# Nanobody mutations at the surface of a GH18 domain-containing protein

A tyrosine on a loop is the most distinctive residue of the site examined here, on a GH18 domain-containing protein from Bacteroidota. The site also includes a helix bearing small hydrophobic side chains, a valine on a strand, and another loop with accessible backbone. The binder is a 126-residue nanobody.

Target sequence: MFPDTFIALNPDKDYKPTSADSVQLYVTQLPSKPYHEIGILYISTKTNRYDAGVVNQNLAILKKVAAKHGADAIIRLDVTDFNIKGVAVSWE

Starting nanobody: QVQLVESGGGLVQAGGSLRLSCAASGNIGSFNIWGWYRQTPGSQRELVATILRISGSSAGNTNYVDSVKGRFTISGDNAKNTVYLQMSSLKPEDTAVYYCNLNSFRDGGSDSEEYWGQGTQVTVSS

Backbone model:
Amino acid sequence: MFPDTFIALNPDKDYKPTSADSVQLYVTQLPSKPYHEIGILYISTKTNRYDAGVVNQNLAILKKVAAKHGADAIIRLDVTDFNIKGVAVSWE
Amino acid sequence: QVQLVESGGGLVQAGGSLRLSCAASGNIGSFNIWGWYRQTPGSQRELVATILRISGSSAGNTNYVDSVKGRFTISGDNAKNTVYLQMSSLKPEDTAVYYCNLNSFRDGGSDSEEYWGQGTQVTVSS
């Protein structure tokens, strides 16, 4: 269902899942509170059309995957014609 | 709290040009997906063009529906929180109400906020 969208930075650690609806997104700034990076997020967007609907749908997928792996936020979010990338983080 | 204000619509002869503007009043987020849509009576709104803007960056990814490629150009002005649709080589089939759309993401937010303009009529006479 979901392509391989998560590369764990610490694969032996077990993180308690969070809620996708609560995952915060950061593009231009970093969070001001302490956090640690838990994984790299990636999804390909190279399909027929690129619009707000497609971006929102793919962001929802990334938030769901991030939350499954214990993320509180996605930082360094980078959106291009071809992909969306980011770093999943957990609050300390 | 964001309102989109569209301008630049009107009547134009086939083959002519028109520039639509859409300005956001209020504070928009750091990551914004702008779109122009158009609609004729009895039809659903059709995507025309999108531009992706990040606050503090001049780069923006654009996308167009096939029927307008090479004729329409979407662009933005970050200093004015404004996007434009430059329409050239206009055809009667481009006649529609054109709507501005904004999906705005704030650093630290969970979801986008979506805004629509009221629409501006474009009429292309033969």

All structures and effects described here come from computation, and none has been measured. Numbering is sequential along each chain and follows no antibody scheme. Every mutation is in the nanobody and is compared with the baseline, the best design up to that point.

## Gly108Ala

Gly108, in CDR3, makes a backbone-to-backbone hydrogen bond with the target's Leu25. Predicted affinity following Gly108Ala turns out far lower, and the variant cannot be placed reliably on the target. This pairing may require a close approach or a backbone conformation that only glycine allows.

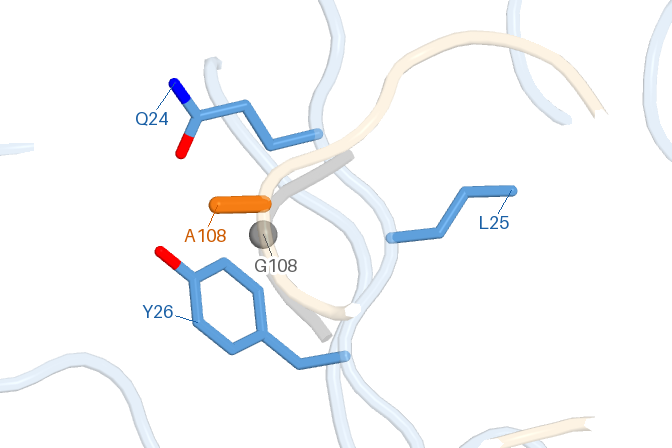
Gly108Ala near the target's Gln24, Leu25 and Tyr26, with the old residue in gray, the new in orange and the target in blue. Each close-up shows one of several predicted models, with close polar atoms joined by dashes; the text goes by what most predictions agree on, which may be fewer bonds.

## Ile33Phe

Ile33, in CDR1, rests against Ala52 and Val55 of the target helix. The model says Ile33Phe greatly weakens the interface, leaving no dependable binding geometry. An aromatic ring is probably too bulky for the space beside the helix.

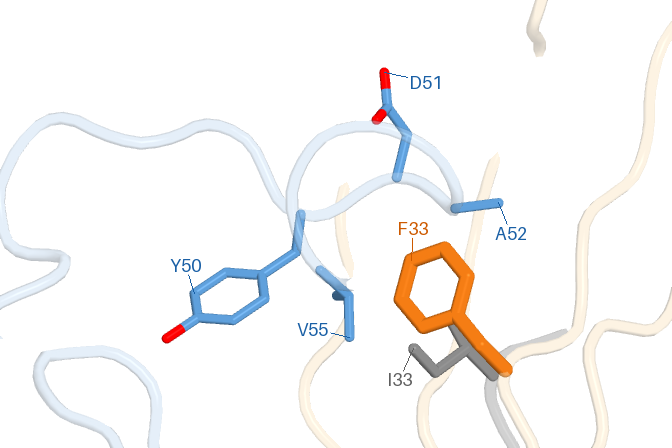
Ile33Phe with the target's Tyr50, Asp51, Ala52 and Val55.

## Asp107Arg

Asp107, in CDR3, contacts the target's Tyr26, Thr28 and Gln29, and hydrogen bonds to the backbone from Val27 to Gln29 and to the Thr28 side chain. What Asp107Arg does to predicted binding is weaken it severely. No convincing complex emerges, plausibly because arginine donates hydrogen bonds where backbone NH groups call for an acceptor.

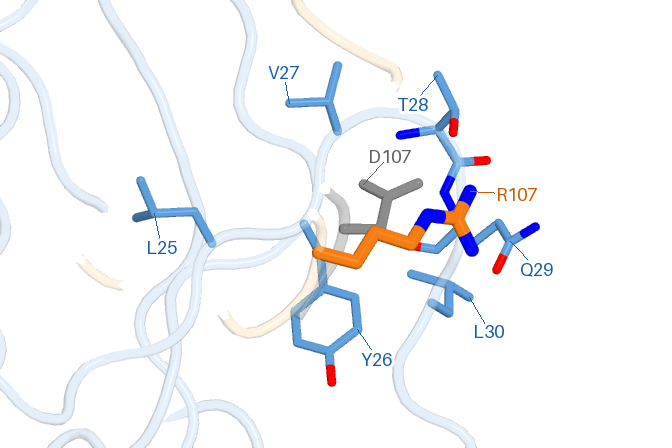
Asp107Arg laid onto the baseline pose, beside target residues Leu25 to Leu30.

## Asp107Leu

Leucine replaces the same aspartate, the partner of the target's Val27 to Gln29, with a nonpolar side chain of similar shape. For this variant, the computed strength of binding shrinks drastically, and the nanobody's position becomes uncertain. Shape alone seems insufficient, since leucine cannot satisfy the loop's polar groups.

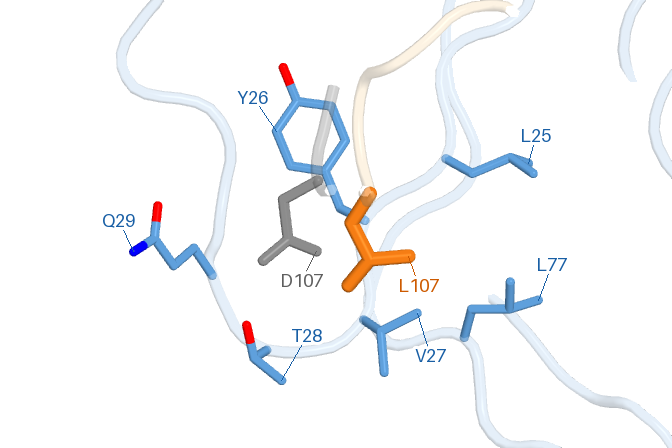
Asp107Leu laid onto the baseline pose, near the target's Leu25 to Gln29 and Leu77.

## Ser30Gln

Ser30, in CDR1, lies against the target's Thr28. Predicted affinity following Ser30Gln turns out much lower. Glutamine still touches Thr28, while the nanobody's Asn61 shifts from the target's Asp81 to Tyr50. These modest changes do not explain so large a loss.

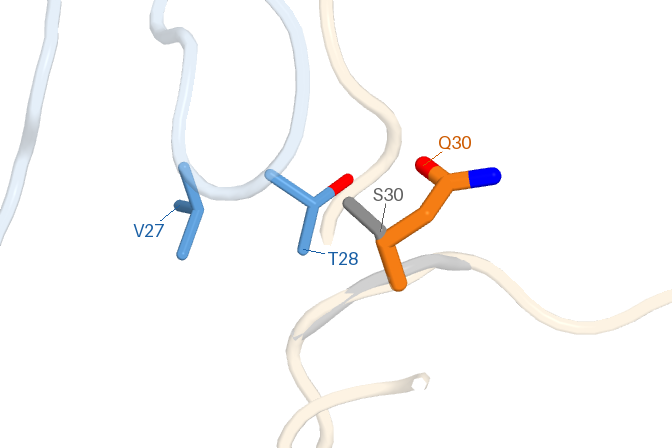
Ser30Gln beside the target's Val27 and Thr28.

## Phe105Gln

Phe105, in CDR3, packs against the target's Leu25 and Leu59. In the model, Phe105Gln weakens the interface sharply, and no trustworthy placement remains. A flexible polar amide is presumably a poor cover for these leucines.

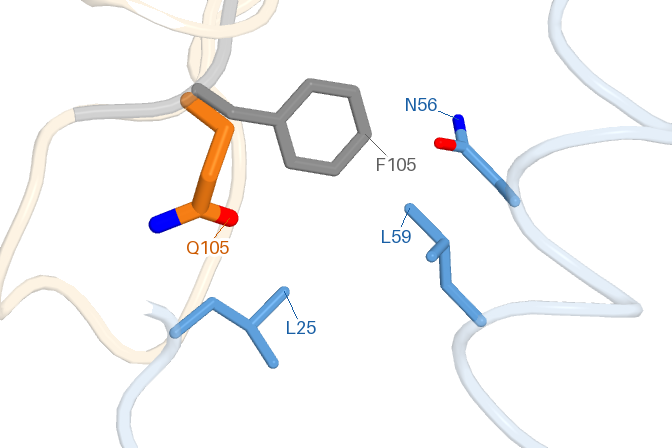
Phe105Gln with the target's Leu25, Asn56 and Leu59.

## Asp107Glu

Glutamate adds a methylene to the aspartate that hydrogen bonds along the target's Val27 to Gln29. The predicted effect on binding is to strengthen it, and this variant becomes the baseline. Glu107 keeps those hydrogen bonds and now also packs against Val27, although the nanobody's Ser30 eases away from Thr28. The longer side chain probably presents the same carboxylate with a snugger fit.

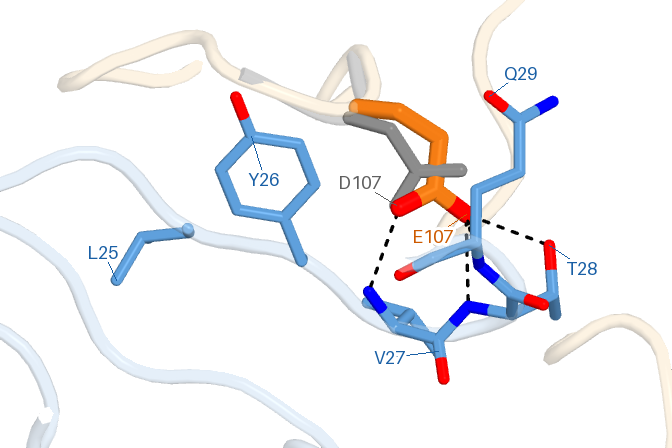
Asp107Glu along the target loop from Leu25 to Gln29.

## Phe105Trp

Tryptophan enlarges the ring that sits on the target's Leu25 and Leu59. For the Phe105Trp variant, the predicted strength of binding grows, so the mutation joins Asp107Glu in the baseline.

Trp105 leaves Leu25 and lies along the target helix at Val55, Asn56 and Leu59. The nanobody's Ser110 and Ser112 gain hydrogen bonds to the target's Lys63 and Asn56, respectively. Its Ile33 reaches the target's Asp51, while its Asn63 loses a hydrogen bond to the Tyr50 backbone. The broader ring likely covers the helix better and may help seat the rest of CDR3.

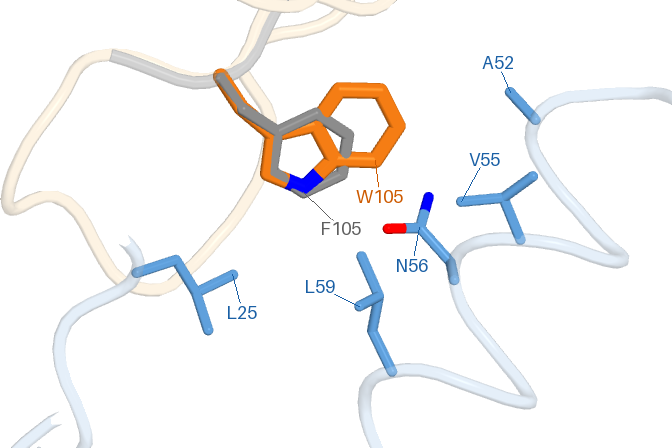
Phe105Trp among the target's Leu25, Ala52, Val55, Asn56 and Leu59.

## Phe31Leu

Phe31, in CDR1, touches the target's Val27, Val55 and Val79 in the current baseline. Computed affinity following Phe31Leu turns out higher, and the mutation is carried forward with the previous two. Leu31 retains only the Val79 contact, so added packing cannot explain the gain. A smaller side chain may relieve crowding near the nanobody's Trp105, which also touches Val55.

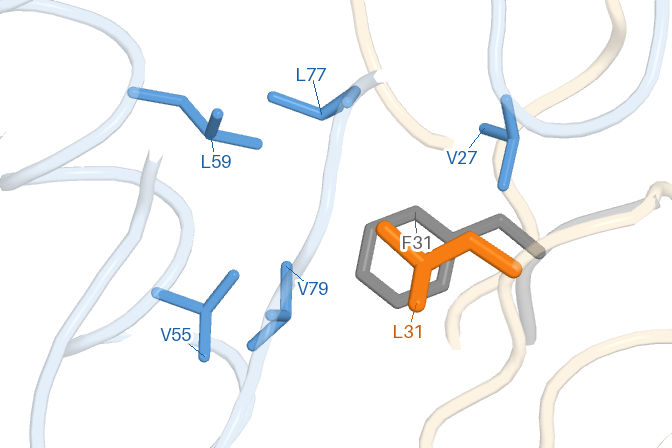
Phe31Leu with the target's Val27, Val55, Leu59, Leu77 and Val79.

## Ser55Glu

The nanobody's Ser55, in CDR2, only grazes the target's Thr28. The model says Ser55Glu leaves the interface about as strong as before, and the baseline keeps serine. Glutamate remains just as peripheral, and its charge apparently finds no partner.

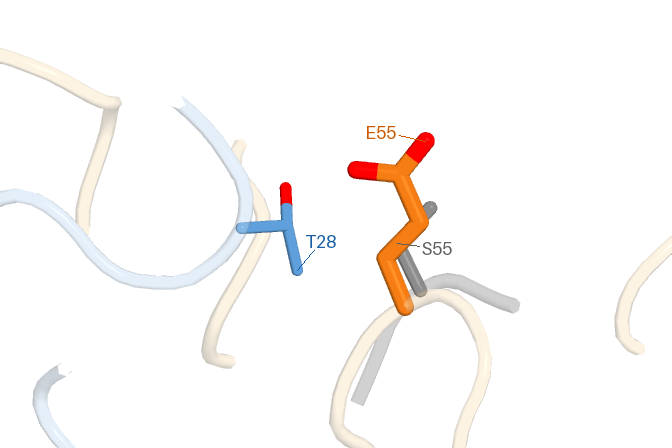
Ser55Glu near the target's Thr28.

## Trp105Thr

Trp105 covers Val55, Asn56 and Leu59 on the target helix. What Trp105Thr does to predicted binding is weaken it, so tryptophan stays. Threonine packs only on the target's Leu25, and the nanobody's Ser110 loses its hydrogen bonds to Lys63 and the backbone of Asp21 and Val23. Together with the glutamine result, this suggests that a large ring both covers hydrophobic surface and supports the neighboring stretch of CDR3.

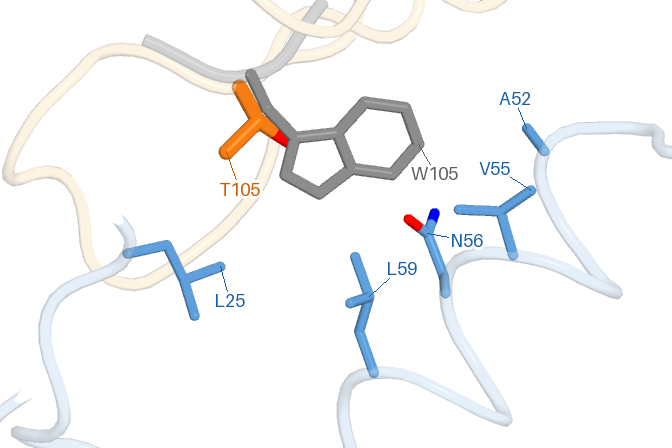
Trp105Thr with the target's Leu25, Ala52, Val55, Asn56 and Leu59.

## Gly108Ile

Isoleucine puts a branched side chain on the glycine whose backbone pairs with the target's Leu25. For this variant, the modelled strength of binding shrinks steeply, and no credible docking is found. As with alanine, the likely cause is a lack of room or conformational freedom.

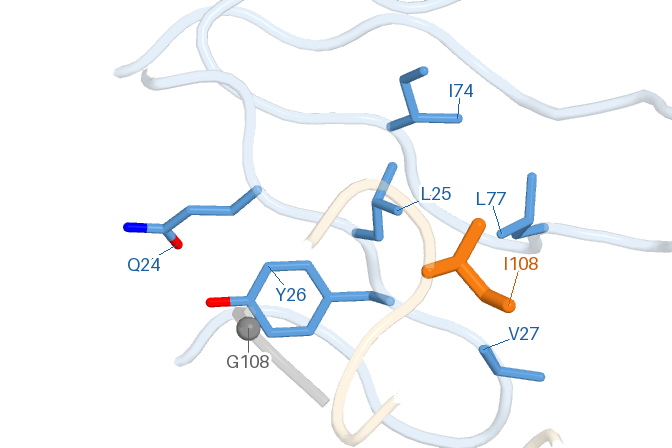
Gly108Ile laid onto the baseline pose, near the target's Gln24 to Val27, Ile74 and Leu77.

## Leu52Thr

The nanobody's Leu52, in CDR2, packs against the target's Tyr50 and Val79. Predicted affinity following Leu52Thr turns out essentially unchanged, and leucine is retained. Threonine scarcely reaches either residue. In the framework, Leu47 gains contact with the target's Asp51, Asn63 moves from Arg49 to Tyr50, and Asn61 leaves Tyr50. Either these shifts compensate or the leucine's packing contributes little.

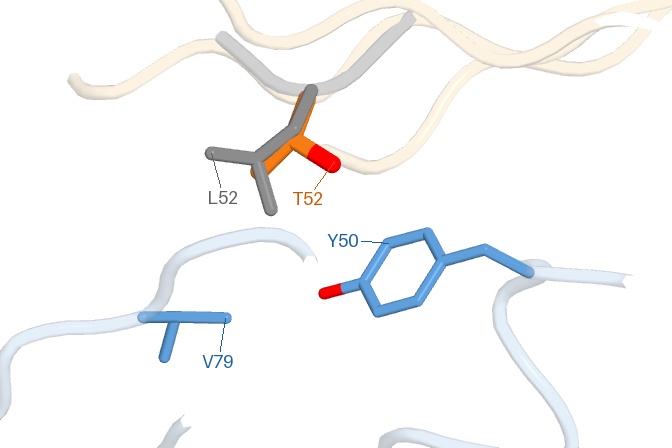
Leu52Thr beside the target's Tyr50 and Val79.

## Leu52Tyr

Tyrosine brings an aromatic ring to the same position between the target's Tyr50 and Val79. The model says Leu52Tyr weakens the interface greatly. Yet the new residue packs on both and adds a hydrogen bond to the Val79 backbone, so the contacts do not account for the loss. Because the smaller threonine is tolerated, strain from extra bulk is one possibility.

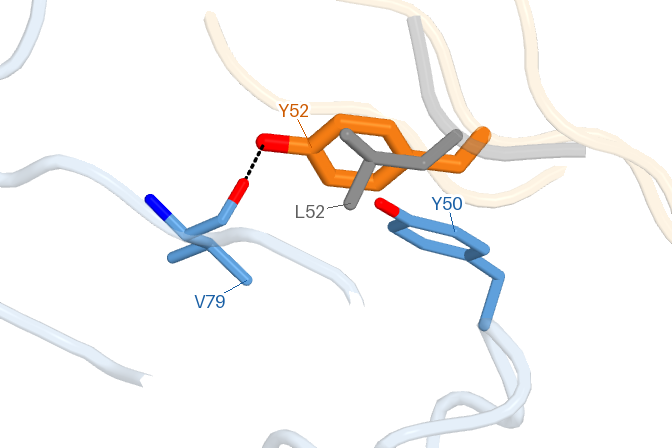
Leu52Tyr beside the target's Tyr50 and Val79.

## Thr50Val

The nanobody's Thr50, in CDR2, packs against the target's Tyr50 and hydrogen bonds to its backbone. The predicted effect of Thr50Val is to weaken binding substantially. Valine preserves the packing but loses the hydrogen bond. The two side chains are nearly alike in shape, which points to the hydroxyl as the important feature.

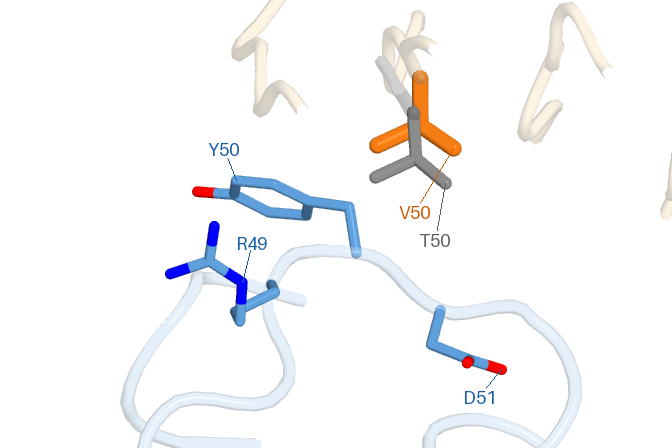
Thr50Val against the target's Arg49, Tyr50 and Asp51.

## Ser30Arg

Ser30 now only brushes the target's Val27 and Thr28. For the Ser30Arg variant, the computed strength of binding shrinks sharply. Arginine touches those residues and Gln29 only faintly, so the contacts again offer little explanation. Long side chains here may disturb CDR1 or crowd the loop that Glu107 grips.

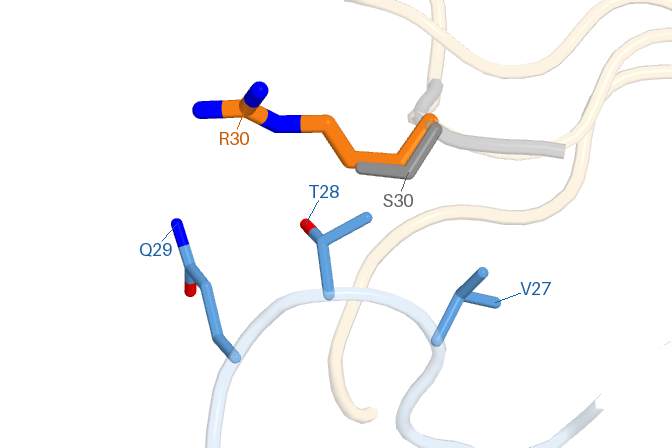
Ser30Arg near the target's Val27, Thr28 and Gln29.

## Glu107Gly

Glu107 packs along the target's Tyr26 to Gln29 and hydrogen bonds to that loop's backbone and to Thr28. Predicted affinity following Glu107Gly turns out far lower, and the complex has no reliable arrangement. Like the arginine and leucine variants, this one lacks the carboxylate that appears to anchor CDR3.

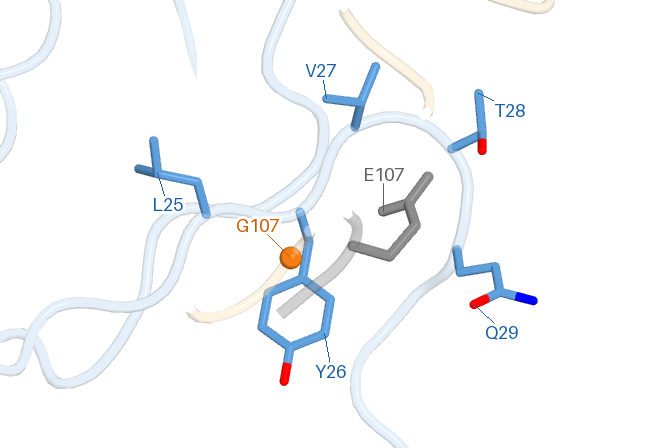
Glu107Gly beside the target loop from Leu25 to Gln29.

## Phe31Leu + Phe105Trp + Asp107Glu

The best design combines these three mutations. It is predicted to bind far better than the starting nanobody, with a confidently modelled interface.

Final nanobody: QVQLVESGGGLVQAGGSLRLSCAASGNIGSLNIWGWYRQTPGSQRELVATILRISGSSAGNTNYVDSVKGRFTISGDNAKNTVYLQMSSLKPEDTAVYYCNLNSWREGGSDSEEYWGQGTQVTVSS

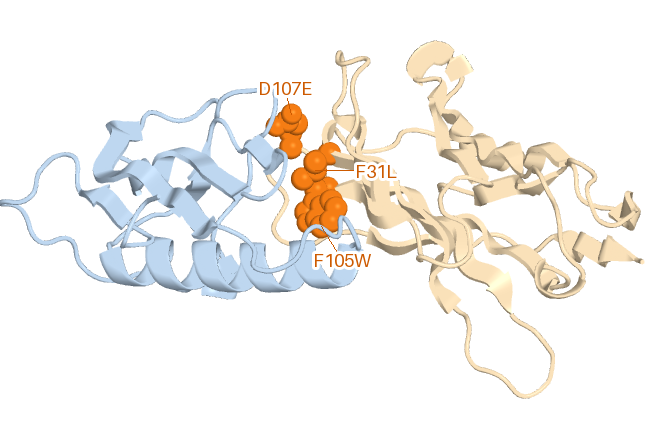
The final complex, with the target in pale blue, the nanobody in pale orange and the mutated side chains as orange spheres.

## What the target wants from a binder

The predictions favor an interface built around CDR3. Position 107 needs a carboxylate for the target's Val27 to Gln29 backbone, preferably glutamate. Position 108 needs glycine to pair with Leu25, and position 105 does best with a large aromatic residue, preferably tryptophan, over Val55, Asn56 and Leu59. Gly109, Ser110, Ser112 and the salt bridge from Asp111 to the target's Lys63 add polar contacts, though none of these positions is varied.

Outside CDR3, the predictions favor a threonine hydroxyl at position 50 for the target's Tyr50 backbone, and moderately sized aliphatic residues at positions 31 and 33: leucine against Val79, and isoleucine against Ala52 and Val55. Nanobody position 52 accepts leucine or threonine, and position 55 serine or glutamate.

The changes to avoid are aromatic bulk at positions 33 and 52, long side chains at 30, polar replacements for the ring at 105, side chains at 108, and loss of the carboxylate at 107 or the hydroxyl at 50.